Substitutions in a minibinder against a HicB family antitoxin

A phenylalanine on one helix of the target, a HicB family antitoxin from Idiomarinaceae, was the most distinctive residue of the binding site, with side chains from two binder helices gathered around its ring. The site continued along the acidic face of the same helix and across a hydrophobic loop to neighbouring strands. Every structure and outcome described here was computed, and no binding was measured.

Target sequence: MSQKLLRHRGYQGTVEVDFDKSCLYGKVLFIKSLITYAGATPDELKASFEQEVDEYIADCEAFNVEPEKPFSGTFQIRCSAELHKELSSEALNAGVSFNKYVVALLEQGTREQ

Starting design, an 86-residue minibinder: MTVRERFESFAERAPRASEEEIYEAARELVRNGATVEEVRQLVKDYRARYLSEAKELGFSEAQRMDAVRAITHGRIVAERMSRELN

Backbone model:
């Protein structure tokens, strides 16, 4: 079964079925805030999703706060001291920054999947 | 407790409320006779109050984000009530 995601203004959301209520529902992914939506049909679900994203962004603007971005490009990894040392040494030997070296490895790894 | 008092009790913890806590708040409001329209108005009233306080009290960025989360979660409560009543 392929995973279908709704997309709007850089946000993604799930599509789920509520068989008991005979409706669709979902939530926005990859942010800490809980944003959910529902609709009786796919068109209504999409409209509800887009409305909830728009309202969230409008509230962020009103409060002068940056909306959470699902993919900021910045995240934290906790790893062993041994791996940290190994990556640092390899980056130095390659003549690139630690960040650039690690990003290259992650790009290679995600593309090989 | 009145509808307003029940909503205000939820609103105090809303920025950190779990999905289940939000849904339970919606069920409780329905059981106690609240309407969707009443709760939507309470959310609007809270939004206006938070905006005024953020300006007057100089909310930090974290406090402003908590206000946005509380407002968002309040809207979800109203939407869930609508689903419960249909």
């Amino acid at each position: 079964m392929s995973q279908k995601l709704l997309r709007h203004r850089g946000y993604q959301g799930t599509v789920e079925v509520d068989f008991d209520k005979s409706c669709l529902y979902g939530k926005v992914l990859f942010i800490k805030s809980l944003i959910t939506y529902a609709g009786a049909t796919p068109d209504e679900l999409k409209a509800s999703f887009e409305q909830e994203v728009d309202e969230y962004i409008a509230d962020c603007e009103a409060f002068n706060v940056e909306p959470e971005k699902p993919f900021s490009g910045t995240f934290q990894i906790r790893c062993s001291a041994e791996l940290h040392k190994e990556l640092s040494s390899e980056a130095l030997n390659a003549g690139v920054s630690f960040n650039k070296y690690v990003v290259a490895l992650l790009e290679q790894g995600t593309r090989e999947q | 407790m009145t509808v307003r008092e029940r909503f205000e009790s939820f609103a105090e913890r809303a920025p950190r409320a779990s999905e289940e806590e939000i849904y339970e708040a919606a069920r409780e409001l329905v059981r106690n006779g609240a309407t969707v329209e009443e709760v939507r108005q309470l959310v609007k009233d809270y939004r206006a109050r938070y905006l005024s306080e953020a300006k007057e009290l100089g909310f930090s960025e974290a406090q402003r984000m908590d206000a946005v989360r509380a407002i968002t979660h309040g809207r979800i409560v109203a939407e869930r009530m609508s689903r419960e009543l249909n």

Each variant was built on, and compared with, the best design up to that point, called the working design. All substitutions were in the binder.

(1) The first variant was E19D+L51Y. On binder helix 2, E19 had formed a salt bridge with target K27 and rested against L34, while L51 on helix 3 had lain against target A62 and F63. The variant ranked far lower than the starting design. No reliable complex was predicted, so the contacts could not show whether the shorter acid, the bulkier ring or both were responsible.

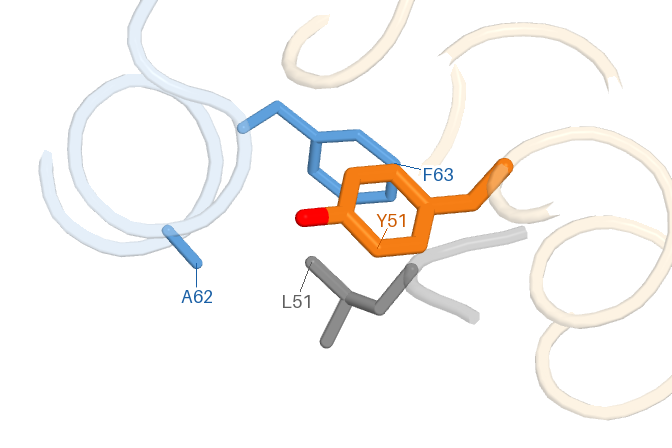
L51Y near target A62 and F63, with the variant laid onto the earlier design's pose, the old side chain in gray, the new one in orange and target residues in blue. Throughout, dashed lines are the polar contacts of just the one model drawn; only those that persist from model to model count as bonds in the text.

(2) L51F+R64I changed two neighbours of target F63. Like L51, R64 on binder helix 4 had touched that residue, and it had also hydrogen-bonded to the target backbone at F63 and N64. This pair ranked far lower, and the binder could not be placed with confidence. Reshaping two sides of the pocket for F63 at once may have been more than the starting interface could absorb.

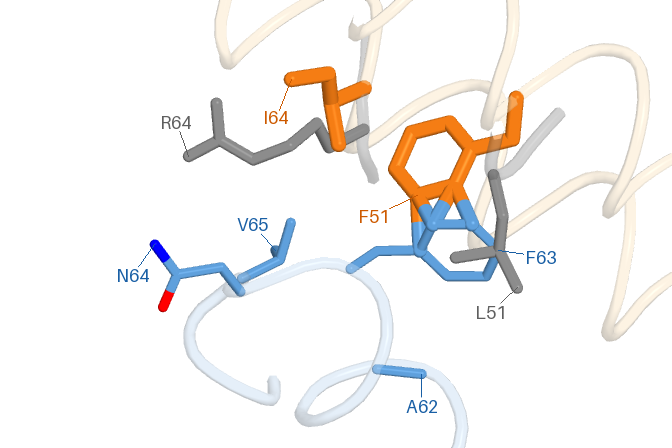
L51F+R64I beside target A62, F63, N64 and V65.

(3) In E19D+R75A, the substitution opposite target K27 was paired with one on helix 4, where R75 had formed salt bridges with target E52, E55 and D59. The result ranked far lower, leaving the starting design in place. The prediction settled on no dependable pose. Losing a positive charge opposite three acids plausibly mattered in this background, although its effect could not be separated from that of E19D.

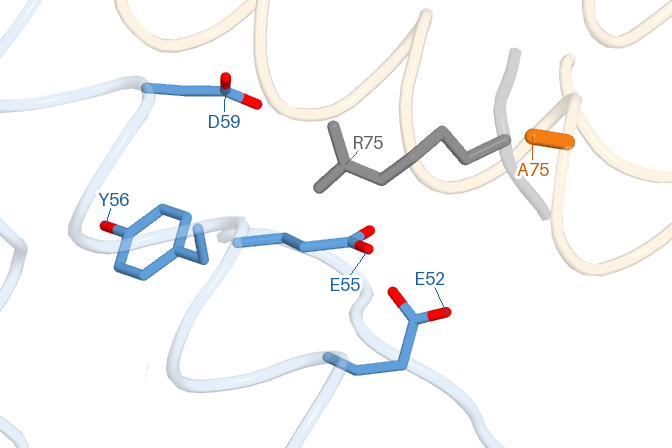
R75A with target E52, E55, Y56 and D59, the variant superimposed on the earlier design's pose.

(4) Y50M+E84L altered opposite ends of the interface. Y50 on helix 3 had leaned on target F63, and E84, late in helix 4, had made a salt bridge with target K21. The variant ranked higher and became the working design. M50 kept the contact with F63, L84 only grazed K21, and binder E79 no longer sat close to the like-charged target E52. A flexible methionine may have fitted around the ring more easily than tyrosine, but neither substitution was tested alone.

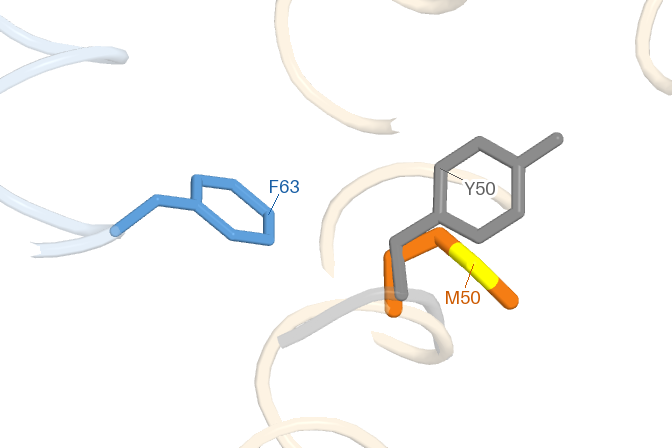
Y50M next to target F63.

(5) R64L replaced the arginine that had touched target F63 and hydrogen-bonded to the backbone of F63 and N64. The ranking was essentially unchanged, and the substitution was not kept. L64 lay against target F63 and V65, and binder M65 gained a contact with target E68, while binder A54 lost its contact with F63. Nonpolar packing apparently made up for the missing hydrogen bonds.

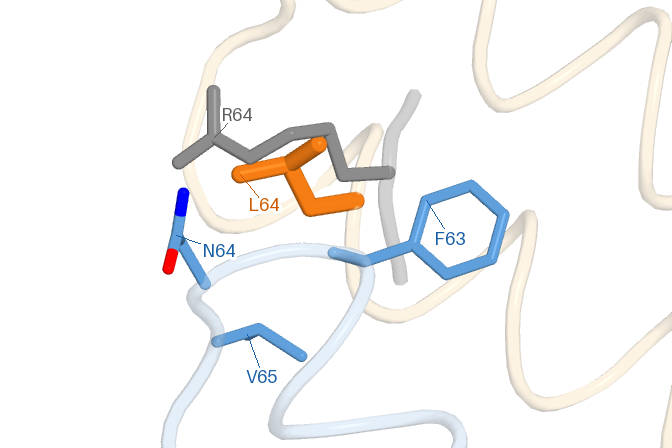
R64L with target F63, N64 and V65.

(6) R69Y+H73F placed two large rings midway along helix 4. R69 had made a hydrogen bond to target S33 and a salt bridge with E68; H73 had rested on target L34 and hydrogen-bonded to its backbone. The variant ranked lower. Y69 merely brushed S33 and E68, F73 found no lasting partner, and binder R83 lost its salt bridge with target D18. The new rings seemed to give up specific polar interactions without supplying packing in return.

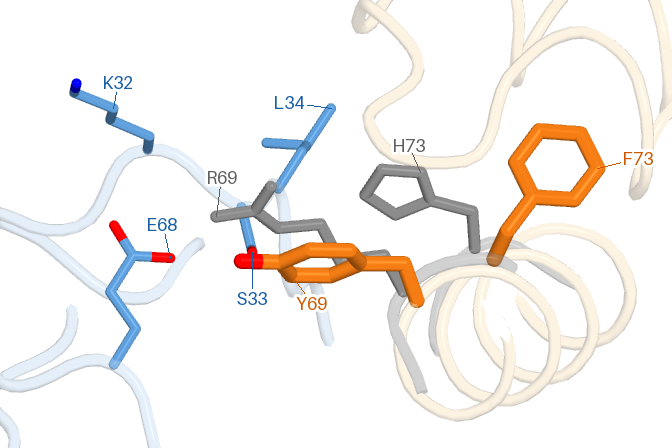
R69Y+H73F opposite target K32, S33, L34 and E68.

(7) R75G+E79P changed adjacent turns of helix 4. R75 had bridged target E52, E55 and D59, whereas E79 had scarcely reached target T36, Y37 and A38. The variant ranked level with the working design and was not adopted. Neither new residue held a contact, and binder I76 lost touch with target I35 and T36. The contacts did not explain this tolerance, particularly as glycine and proline usually destabilize helices.

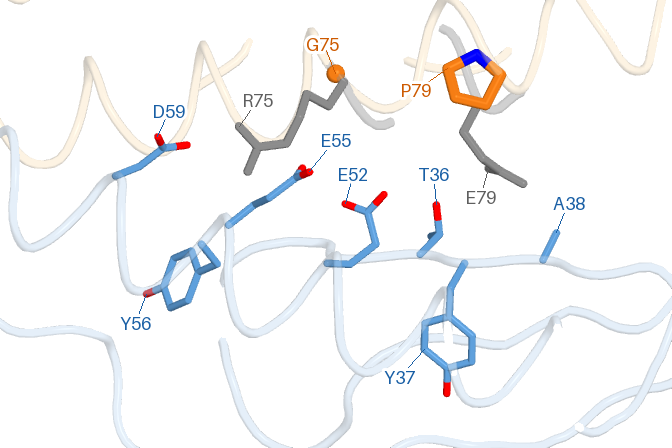
R75G+E79P with target T36, Y37, A38, E52, E55, Y56 and D59.

(8) E79Q exchanged the acid lying at the margin of target T36, Y37 and A38 for an amide of similar size. It ranked higher and was carried forward. Q79 sat against T36 and hydrogen-bonded to its backbone and side chain, as well as to target E52. Glutamine can donate hydrogen bonds that a charged glutamate cannot, and it brings no negative charge toward E52, which probably accounted for the gain in this background.

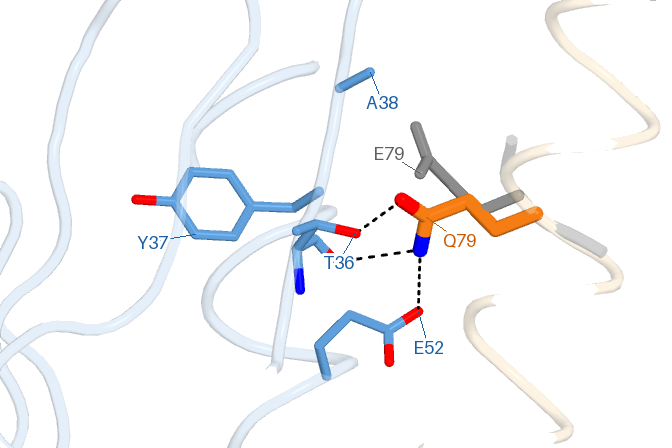
E79Q among target T36, Y37, A38 and E52.

(9) I71E introduced an acid on helix 4 where isoleucine had pressed against target F63. The variant ranked far lower, and no credible binding pose emerged. The likely cause was the cost of burying a carboxylate beside an aromatic ring, together with the loss of hydrophobic packing.

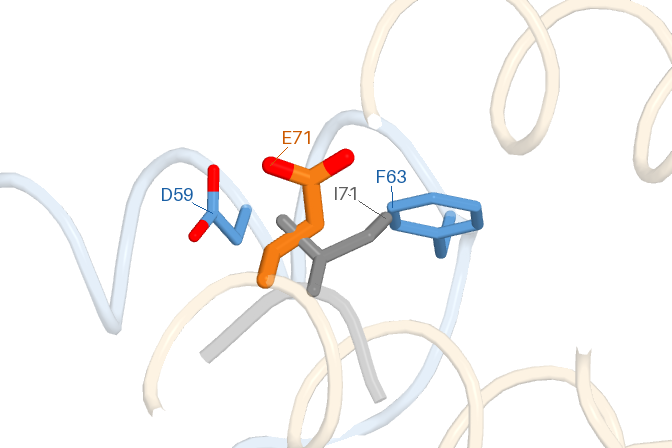
I71E beside target D59 and F63.

(10) I76S+R80I reduced one side chain of helix 4 and made another nonpolar. I76 had contacted target L34 and I35, and R80 had had no consistent partner. Ranking higher, this variant became the working design. S76 still touched L34 and hydrogen-bonded to the target backbone at L34 and T36, while I80 settled against T36. Binder T72 now reached target I35 and L84 gained a backbone hydrogen bond with target K21, although Q79 lost its hydrogen bonds to T36. A smaller residue at 76 may have let the helix seat more closely, but the share of each substitution was unresolved.

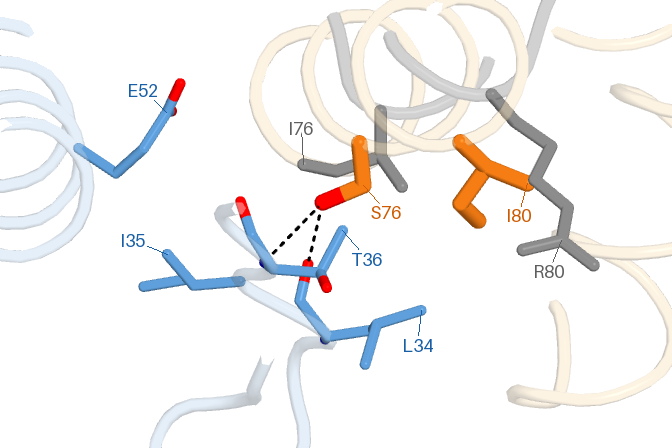
I76S+R80I with target L34, I35, T36 and E52.

(11) M65Q+S76A replaced a helix 4 methionine that had rested on target V65 and the serine that had hydrogen-bonded to the backbone of target L34 and T36. The rank hardly moved, and the working design was retained. Q65 still met V65, and A76 met L34 without the hydrogen bonds; binder I80 lost its contact with T36. This suggested that small size mattered more at position 76 than the hydroxyl did.

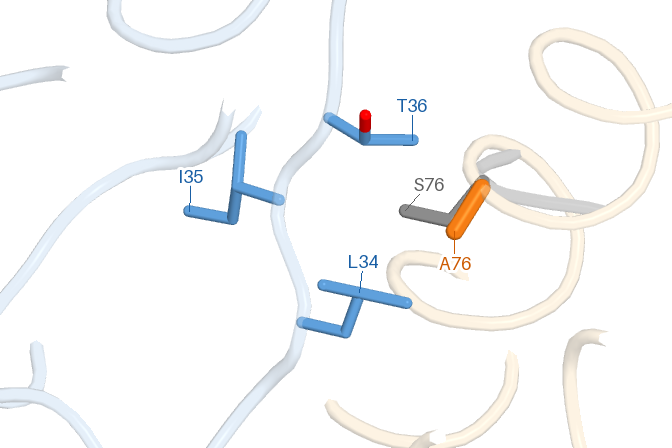
S76A facing target L34, I35 and T36.

(12) L51R+M65I changed the leucine that had covered target A62 and F63 and the methionine next to target V65. It ranked about the same and was set aside. R51 and I65 kept the partners of the residues they replaced. Arginine's long aliphatic stem could presumably stand in for leucine while its charge remained in solvent.

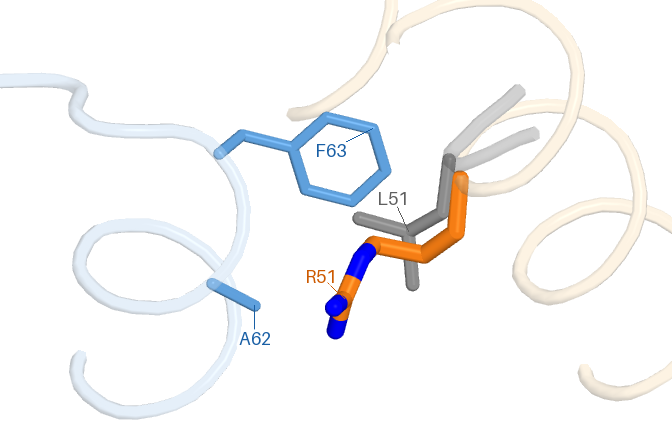
L51R alongside target A62 and F63.

(13) E19W+R83F exchanged two charged residues for aromatic ones. E19 had touched target L34 and paired with K27, and R83, near the end of helix 4, had paired with target D18 while lying along C23 and Y25. The variant ranked lower. W19 kept only L34, and F83 contacted target D18, K21, C23 and Y25. Aromatic packing apparently did not repay the loss of the two salt bridges, though either substitution could have dominated.

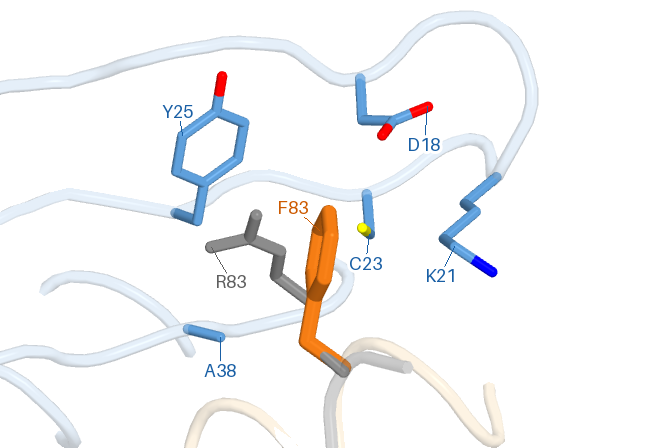
R83F with target D18, K21, C23, Y25 and A38.

(14) E19D+L51F shortened the acid paired with target K27 and enlarged the residue lying against target A62 and F63. No appreciable change in rank followed, and neither was retained. D19 preserved the salt bridge and the contact with target L34, and F51 kept both of leucine's partners. Each substitution had appeared in much lower-ranked variants of the starting design, so those results may have reflected the accompanying substitutions or a less forgiving interface.

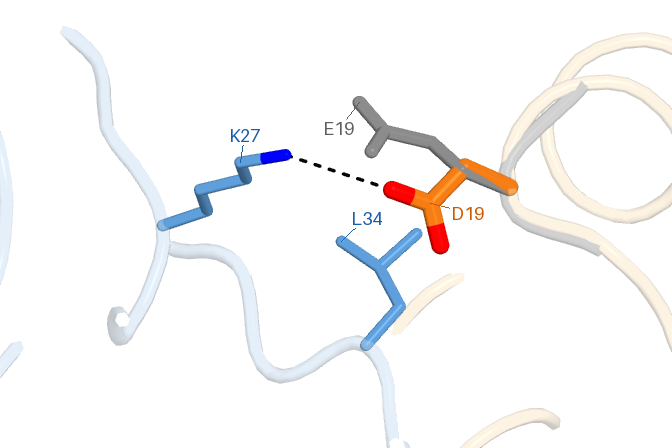
E19D near target K27 and L34.

(15) E19F+I22K altered two helix 2 residues that had both touched target L34, with E19 also bridging to target K27. This combination ranked far lower. F19 and K22 still reached L34, but the salt bridge was gone, and binder H73 lost its contacts with target S33 and L34, including the backbone hydrogen bond. Removing an acid and adding a lysine near target K27 and K32 may have unsettled the fit along this loop.

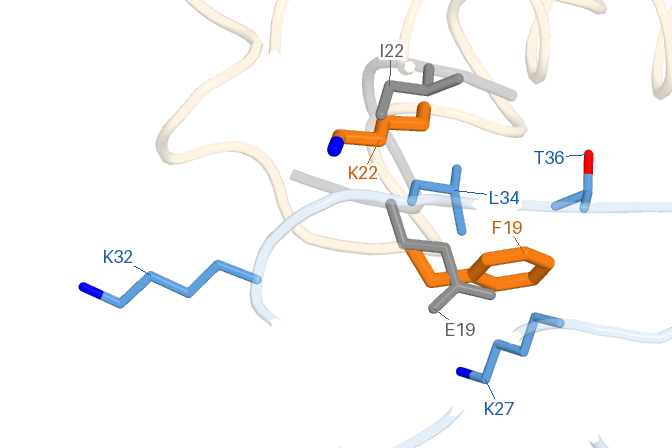
E19F+I22K with target K27, K32, L34 and T36.

(16) Q63R+Q79E changed binder Q63, a helix 4 residue without a regular target contact, and restored the acid at 79, where glutamine had been touching target T36 and hydrogen-bonding to S48. The variant ranked on a par with the working design, which stayed unchanged. R63 found no stable partner, E79 lay against target T36 and Y37, and binder R83 lost its salt bridge with target D18. The amide may have mattered less once its hydrogen bonds to T36 had disappeared with I76S+R80I.

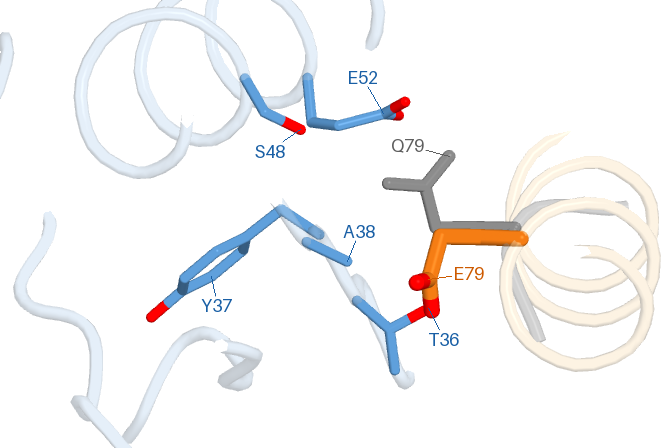
Q79E among target T36, Y37, A38, S48 and E52.

(17) L51I+Q79M replaced the leucine on target A62 and F63 and the glutamine that had met target T36 and S48. It ranked neither clearly higher nor lower and was not kept. I51 retained only F63, while M79 spread across target T36, Y37, A38 and E52. Broader packing may have offset the lost hydrogen bond.

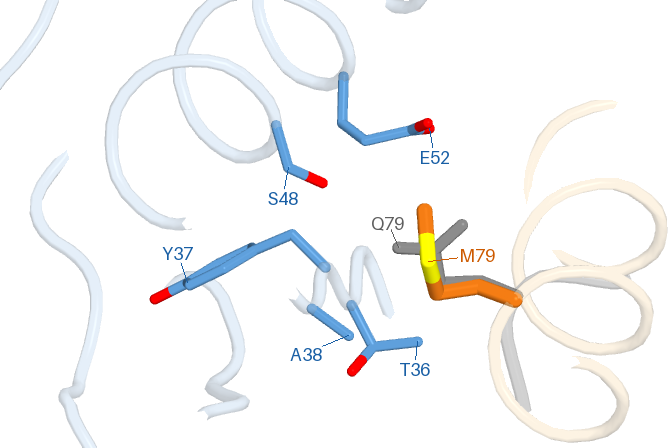
Q79M with target T36, Y37, A38, S48 and E52.

The best design overall was variant 10, which carried Y50M+I76S+E79Q+R80I+E84L relative to the start. It ranked far higher than the starting design, and its interface was predicted with confidence.

Final sequence: MTVRERFESFAERAPRASEEEIYEAARELVRNGATVEEVRQLVKDYRARMLSEAKELGFSEAQRMDAVRAITHGRSVAQIMSRLLN

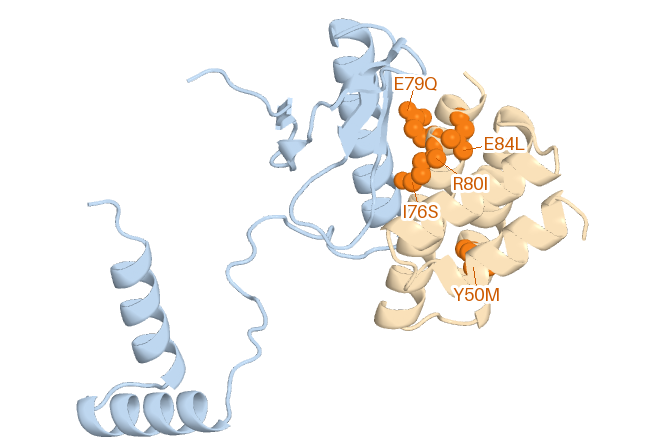
The whole final complex, with the target in pale blue, the binder in pale orange and the side chains that differ from the start as orange spheres.

Taken together, the predictions favored a largely nonpolar pocket for target F63, formed by binder M50, L51, A67, V68 and I71 and bordered by R64. An acid at 71 was the clearest single substitution to avoid. The rim was more permissive in the later working designs, accepting leucine at 64, arginine, phenylalanine or isoleucine at 51, and glutamine or isoleucine at 65. In the starting design, however, both pairs with an aromatic residue at 51 ranked far lower.

Along target L34 to T36, the predictions favored a small residue at binder position 76, introduced together with isoleucine at 80. Glutamine at 79 helped before those substitutions, while glutamate and methionine were tolerated afterward. The preferred designs also kept an acid at 19 for target K27, isoleucine at 22 for L34, histidine at 73 for the L34 backbone, and arginines at 69 and 83 for target E68 and D18. Every pair that put phenylalanine, tyrosine or tryptophan at 19, 69, 73 or 83 ranked lower. Binder R47 and R75 complemented the target's acidic helix, although R75 was dispensable in one background.